Scientist: How does a nanobody grip a surface that mixes flexible, positively charged side chains with aromatic rings and exposed backbone? That is the problem at this site on the ribonuclease P protein component from Eubacteriales.

The target is: MSKVLTLKKRKNFRQVYKYGFFVSNRLLVLYFLKNKENKKGHFGFVVSKKVGKAVVRNRLRRLLKEVCRLNEAIFPKDYNIVILARKGAAKESYHSLKMCLLKLSKNAQEKGGFNVN

The starting nanobody is: QVQLVEYGGGSVQAGGYLRLSCVASGSIISDYSMGWYRQAPGKERELVASINRAGNTDYADSVKGRFTISRDNAKNTVYLQMNSLKPEDTAVYYCAALYLRDYFEEYWGQGTQVTVSS

Colleague: All structures and outcomes here are model predictions, untested by experiment. Numbering is sequential along each chain, rather than by an antibody scheme.

Scientist: The first step is N52G. Binder Asn52, in CDR2, lies against target Lys18 and Tyr19 and hydrogen-bonds to the backbone from Lys18 to Gly20. What happens?

Colleague: Predicted binding is essentially unchanged, so Asn52 stays. Glycine makes no lasting contact and some other hydrogen bonds disappear, but new CDR3 packing on target Lys49 and Ala85 may compensate.

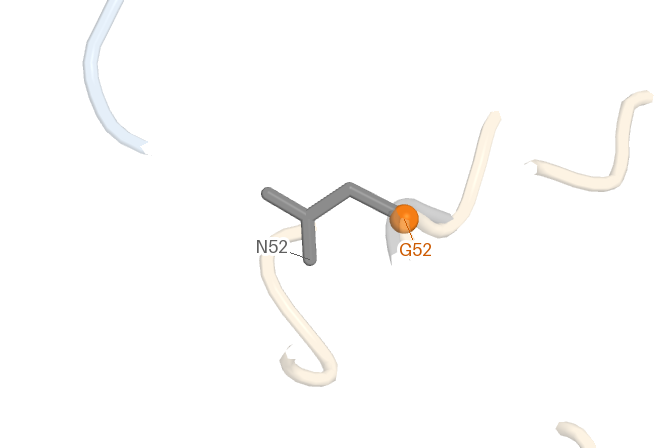
N52G with the old binder laid onto the new pose and no target residue near enough to draw; close-ups show old side chains gray, new ones orange and target residues blue. Each close-up shows one of several predicted models, with close polar atoms joined by dashes; the text goes by what most predictions agree on, which may be fewer bonds.

Scientist: What about R101K, where the CDR3 arginine only grazes target Tyr17?

Colleague: Predicted binding is improved, making this the running best. Lysine keeps the charge and the glancing contact, while binder Ser33 and Asn56 gain packing on target Phe22 and Phe21. The benefit may be indirect.

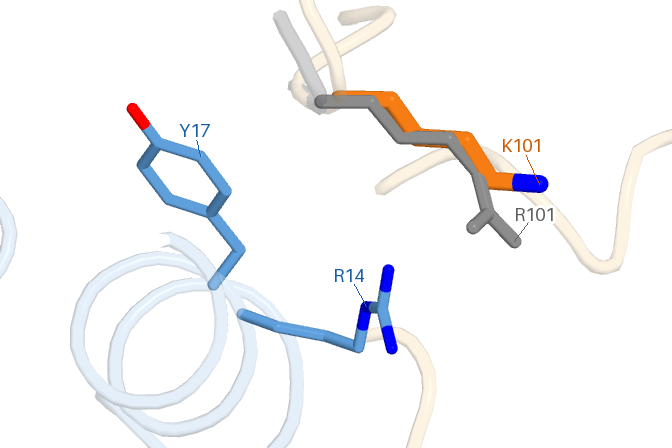
R101K with target Arg14 and Tyr17.

Scientist: And N52T? The asparagine now bonds to the backbone of target Tyr19 and Gly20.

Colleague: Predicted binding is greatly reduced. Threonine bonds to the Lys18 backbone instead, and binder Asn56 and Tyr59 lose contacts. Since glycine is tolerated, threonine's branched shape may be the trouble.

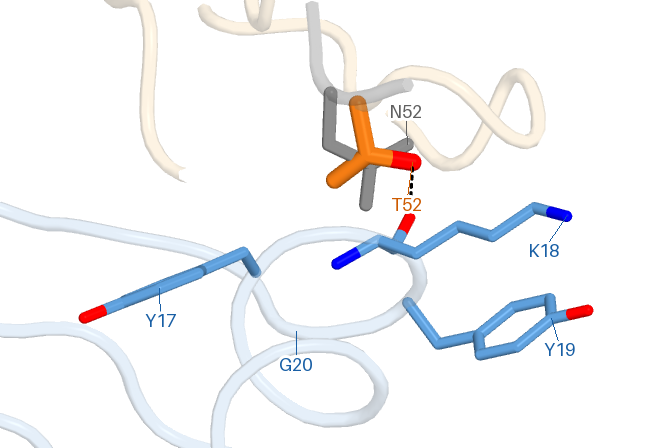
N52T with target Tyr17, Lys18, Tyr19 and Gly20.

Scientist: F104M replaces a CDR3 ring resting on target Ser48 and Leu84.

Colleague: That leaves predicted binding reduced. Methionine keeps those partners and adds target Arg86 and a backbone bond to Lys49, but contacts with Phe21, Phe22 and Arg26 go. A flexible chain may brace the loop less well than a ring.

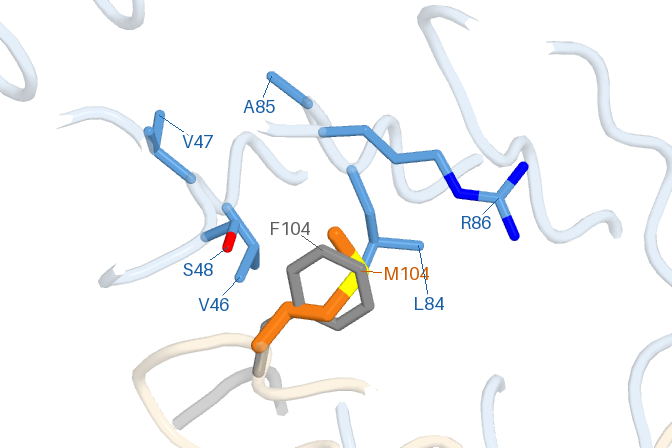
F104M with target Val46, Val47, Ser48, Leu84, Ala85 and Arg86.

Scientist: Take D58P+F104L. Besides that ring, it replaces CDR2's Asp58, which forms a salt bridge with target Lys111.

Colleague: Predicted binding is sharply reduced, and no reliable bound arrangement emerges. Losing the charge pair, constraining the backbone with proline or removing the ring could each contribute.

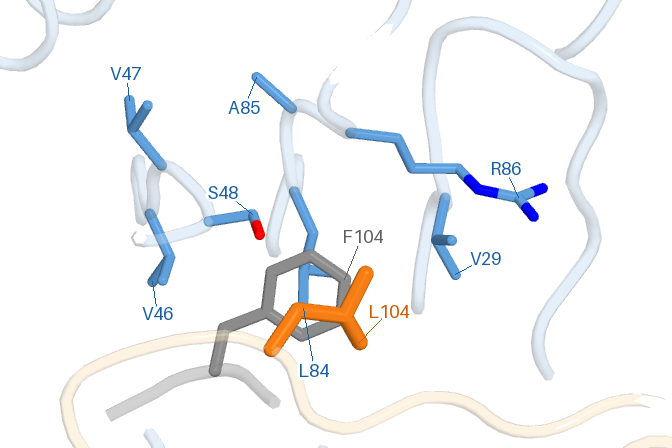
F104L with target Val29, Val46, Val47, Ser48, Leu84, Ala85 and Arg86.

Scientist: How does R53V+L98F fare? CDR2's Arg53 lies against target Lys18, and CDR3's Leu98 just brushes target Val29, Tyr31 and Leu84.

Colleague: Predicted binding is improved, and both join the running best. Val53 packs on target Tyr17 and Lys18, while Phe98 meets Phe22 and bonds through backbone to Tyr17. Binder Ser33 and Phe104 gain packing, though some outlying contacts go. Removing a positive charge beside lysine and filling a hydrophobic patch are both plausible causes, which this step cannot separate.

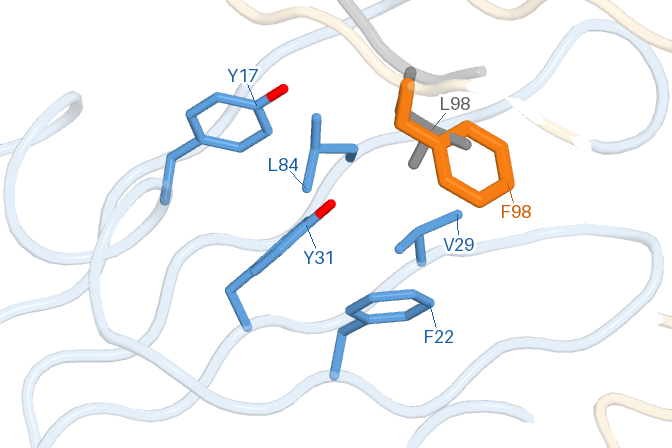
L98F with target Tyr17, Phe22, Val29, Tyr31 and Leu84.

Scientist: Next is S33R+Y99F. CDR1's Ser33 nestles among target Tyr17, Phe22 and Tyr31, hydrogen-bonding to Tyr31 and through backbone to Tyr17. CDR3's Tyr99 skims Tyr17.

Colleague: Here predicted binding is greatly reduced, with no dependable complex. Arginine may be too large for serine's niche, though the other replacement could contribute.

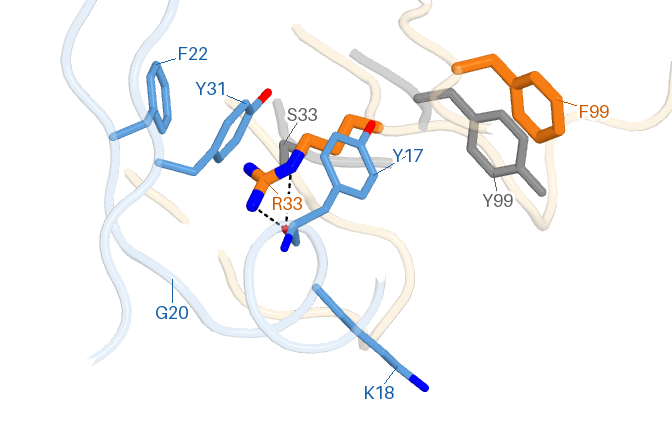
S33R+Y99F with target Tyr17, Lys18, Gly20, Phe22 and Tyr31.

Scientist: And Y32L+Y99R? These tyrosines, in CDR1 and CDR3, make only light contact with target Tyr17.

Colleague: The pair gives improved predicted binding and is carried into the running best. Both new residues remain marginal to Tyr17, and binder Glu106 loses packing on target Arg86, so the contacts don't explain the gain.

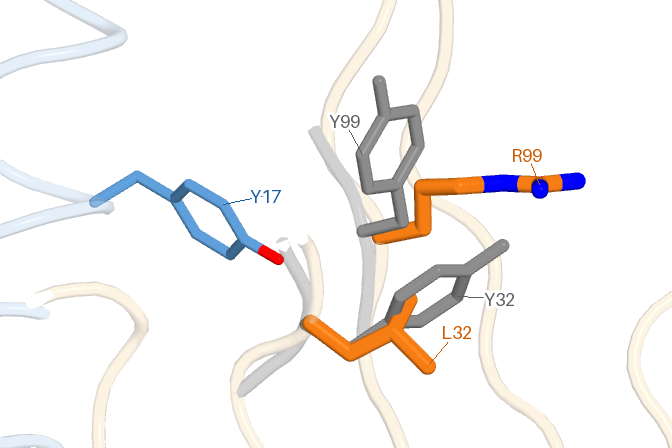
Y32L+Y99R with target Tyr17.

Scientist: What does S33D do, given the serine's packing and hydrogen bonds with target Tyr17 and Tyr31?

Colleague: Predicted binding is drastically reduced, and the nanobody has no convincing placement. Even on a basic target, this aromatic niche probably suits a small, neutral residue better than a charge.

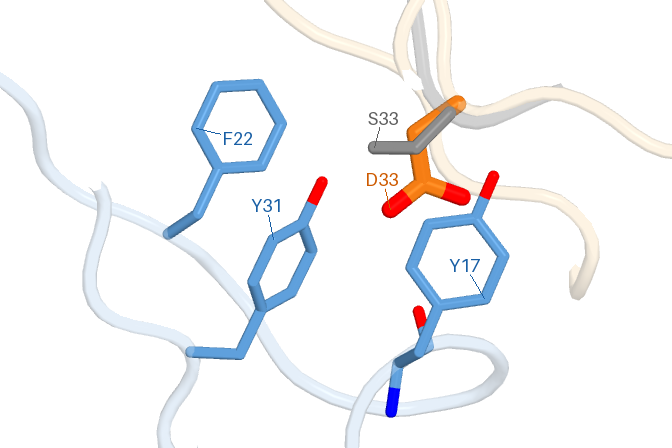
S33D laid onto the earlier design's pose, with target Tyr17, Phe22 and Tyr31.

Scientist: Consider N52Y. Asn52 touches target Lys18 and Tyr19 and bonds to the backbone of Tyr19 and Gly20.

Colleague: Again, predicted binding is greatly reduced. Tyrosine reaches target Phe21 and Phe22 but gives up those bonds, and binder Val53 loses its backbone bond to Lys18. The ring seems to push CDR2 out of place.

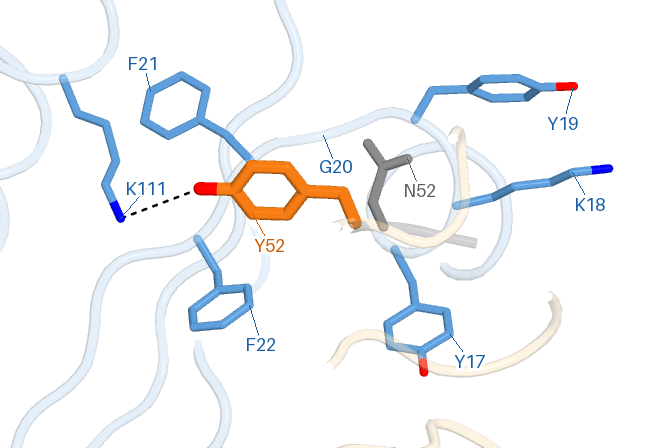
N52Y with target Tyr17, Lys18, Tyr19, Gly20, Phe21, Phe22 and Lys111.

Scientist: D102N+E106L changes CDR3 acids that form salt bridges with target Arg10 and Arg86, respectively.

Colleague: Predicted binding is reduced by a wide margin. Asn102 has no stable partner, Leu106 merely packs on Arg86, and binder Phe104 leaves target Val29. Lost charge pairing is a likely cause, though neither replacement is isolated.

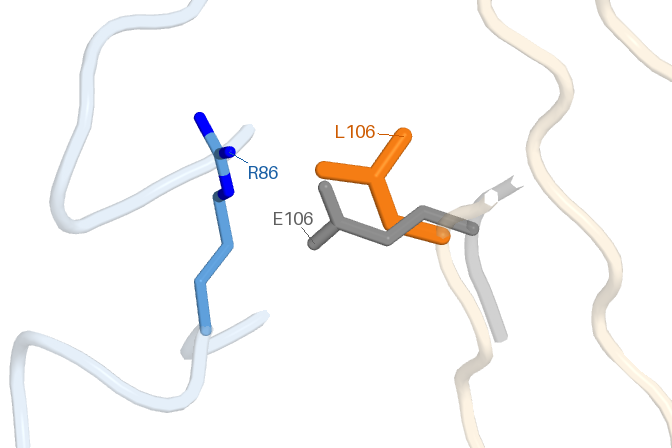
E106L with target Arg86.

Scientist: What of F98L+F104Q? Binder Phe98 covers target Phe22 and Val29 and bonds through backbone to Tyr17; Phe104 covers Val29, Ser48 and Leu84.

Colleague: With these, predicted binding is severely reduced and the docking becomes uncertain. Removing both rings probably leaves the hydrophobic patch poorly covered.

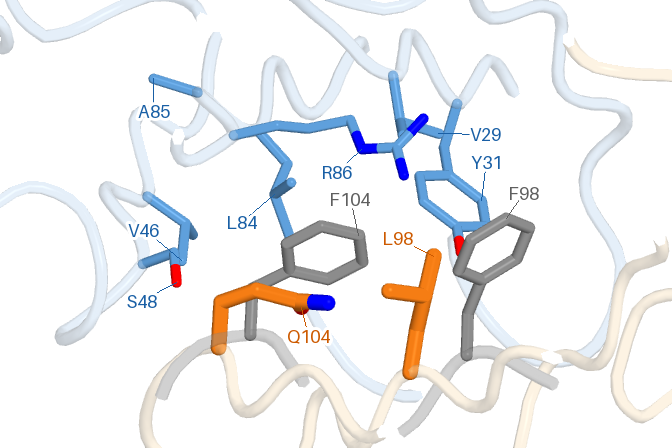
F98L+F104Q with target Val29, Tyr31, Val46, Ser48, Leu84, Ala85 and Arg86.

Scientist: Y59F removes a hydroxyl from a CDR2 residue that hardly reaches target Lys111.

Colleague: Predicted binding is about the same, and Tyr59 stays. Phenylalanine is equally peripheral, suggesting that the hydroxyl adds little.

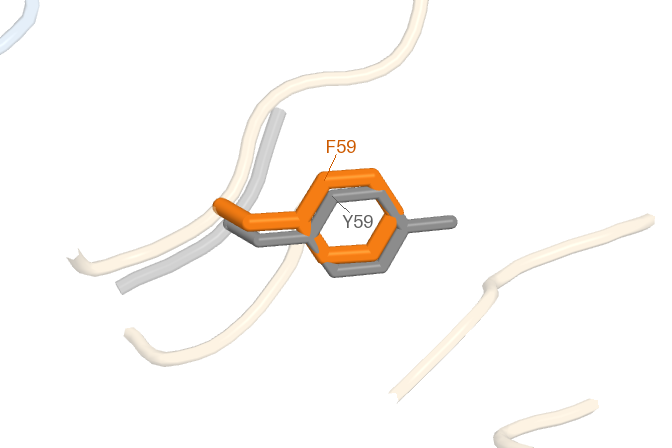
Y59F, with no target residue near enough to draw.

Scientist: And L100V, where the CDR3 leucine sits against target Phe13, Tyr17 and Val46?

Colleague: It leaves predicted binding practically unchanged, so leucine remains. Valine trades Phe13 for Leu84, and binder Phe104 gains target Arg86. Either aliphatic side chain appears to fit.

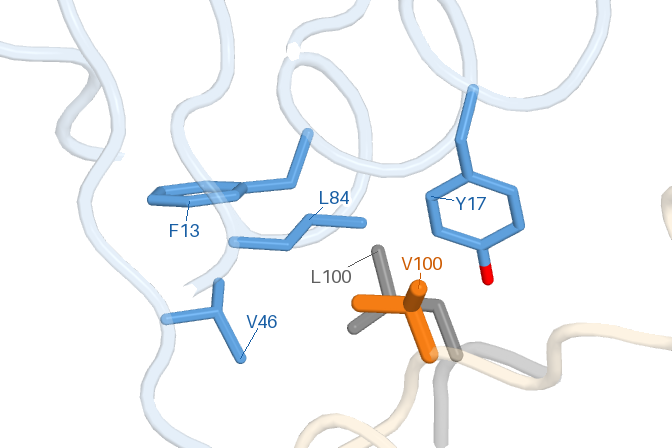
L100V with target Phe13, Tyr17, Val46 and Leu84.

Scientist: In K101M+D102G, binder Lys101 has no regular partner, while Asp102 pairs with target Arg10.

Colleague: Predicted binding is effectively unchanged, and neither is kept. Methionine finds no partner and glycine only grazes Arg10, while binder Phe104 and Glu106 gain packing on target Arg86. The Arg10 bridge looks dispensable here, which points tentatively to E106L in the earlier loss.

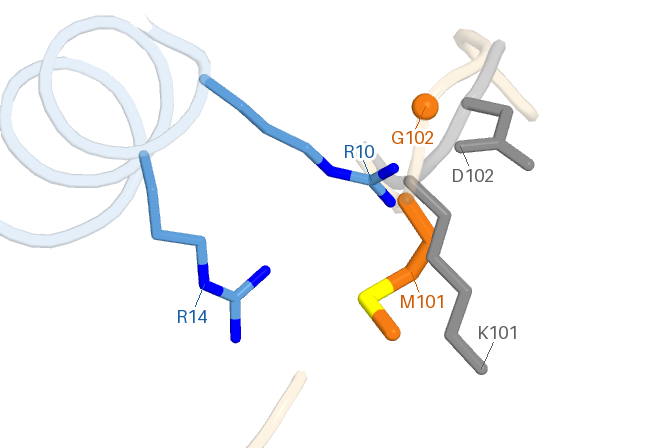
K101M+D102G with target Arg10 and Arg14.

Scientist: How about N56L, at a CDR2 position brushing target Tyr19?

Colleague: There is no real change in predicted binding, so Asn56 stays. Leucine skims target Tyr19 and Phe21, probably too lightly to matter, and binder Glu106 regains packing on Arg86.

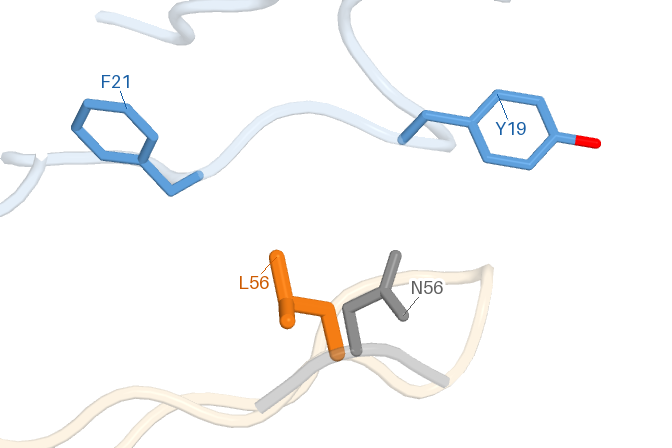
N56L with target Tyr19 and Phe21.

Scientist: F104Y adds a hydroxyl to the ring lying on target Val29, Ser48 and Leu84.

Colleague: Predicted binding is greatly reduced. Tyrosine keeps Ser48 and Leu84 but loses Val29. Alongside methionine's result, this suggests a preference for phenylalanine's shape and nonpolar tip.

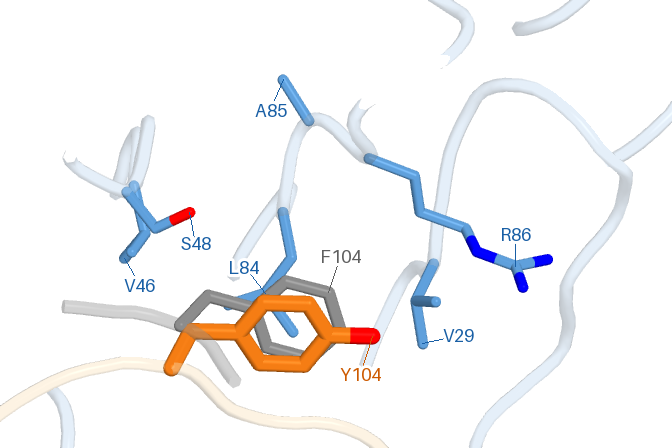
F104Y with target Val29, Val46, Ser48, Leu84, Ala85 and Arg86.

Scientist: And N52H+D102E? Binder Asn52 holds the target's Lys18 to Gly20 stretch, and Asp102 pairs with Arg10.

Colleague: Predicted binding is much reduced. Histidine keeps the backbone bonds and meets target Phe21, but binder Val53 loses its bond to Lys18, and Glu102 makes no steady contact. The resemblance to N52Y suggests crowding, although glutamate may share responsibility.

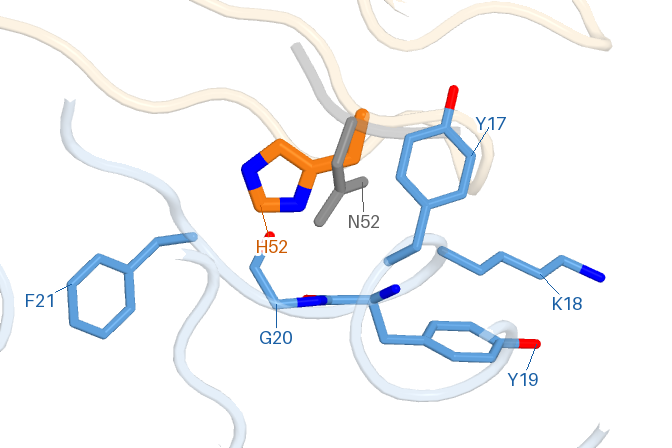
N52H with target Tyr17, Lys18, Tyr19, Gly20 and Phe21.

Scientist: Which design comes out best overall?

Colleague: The one carrying Y32L+R53V+L98F+Y99R+R101K. Its predicted binding is greatly improved over the start, and its modelled interface is confident.

Its sequence is: QVQLVEYGGGSVQAGGYLRLSCVASGSIISDLSMGWYRQAPGKERELVASINVAGNTDYADSVKGRFTISRDNAKNTVYLQMNSLKPEDTAVYYCAAFRLKDYFEEYWGQGTQVTVSS

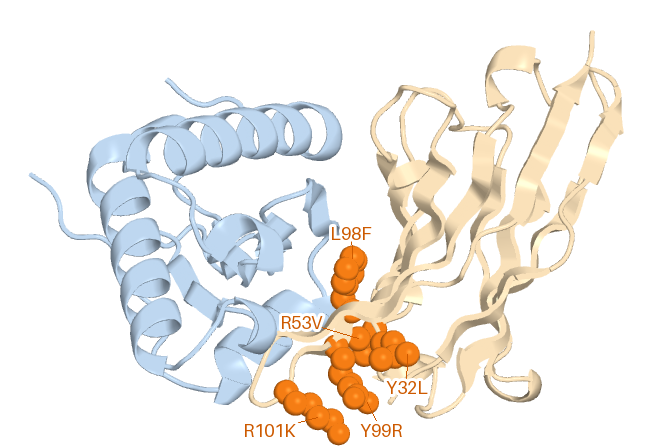
The final complex, with the target pale blue, the binder pale orange and side chains that differ from the start as orange spheres.

Scientist: So what does this target want from a binder?

Colleague: The predictions favor nonpolar CDR3 side chains over the target's Phe22, Val29, Val46 and Leu84: phenylalanine at binder position 104, probably also at 98, and leucine or valine at 100. They favor small, neutral Ser33 beside target Tyr17 and Tyr31, and a CDR2 that follows the Lys18 to Gly20 backbone, with Asn52, Val53 and Ala54. In the framework, binder Tyr37 bonds to target Ser24 and Leu47 rests on Phe22.

Binder Asp58 and Glu106 seem worth keeping opposite target Lys111 and Arg86, though neither is changed alone. Positions 56 and 59 look more forgiving. The predictions argue against charge at 33, branching or rings at 52, and even an added hydroxyl at 104.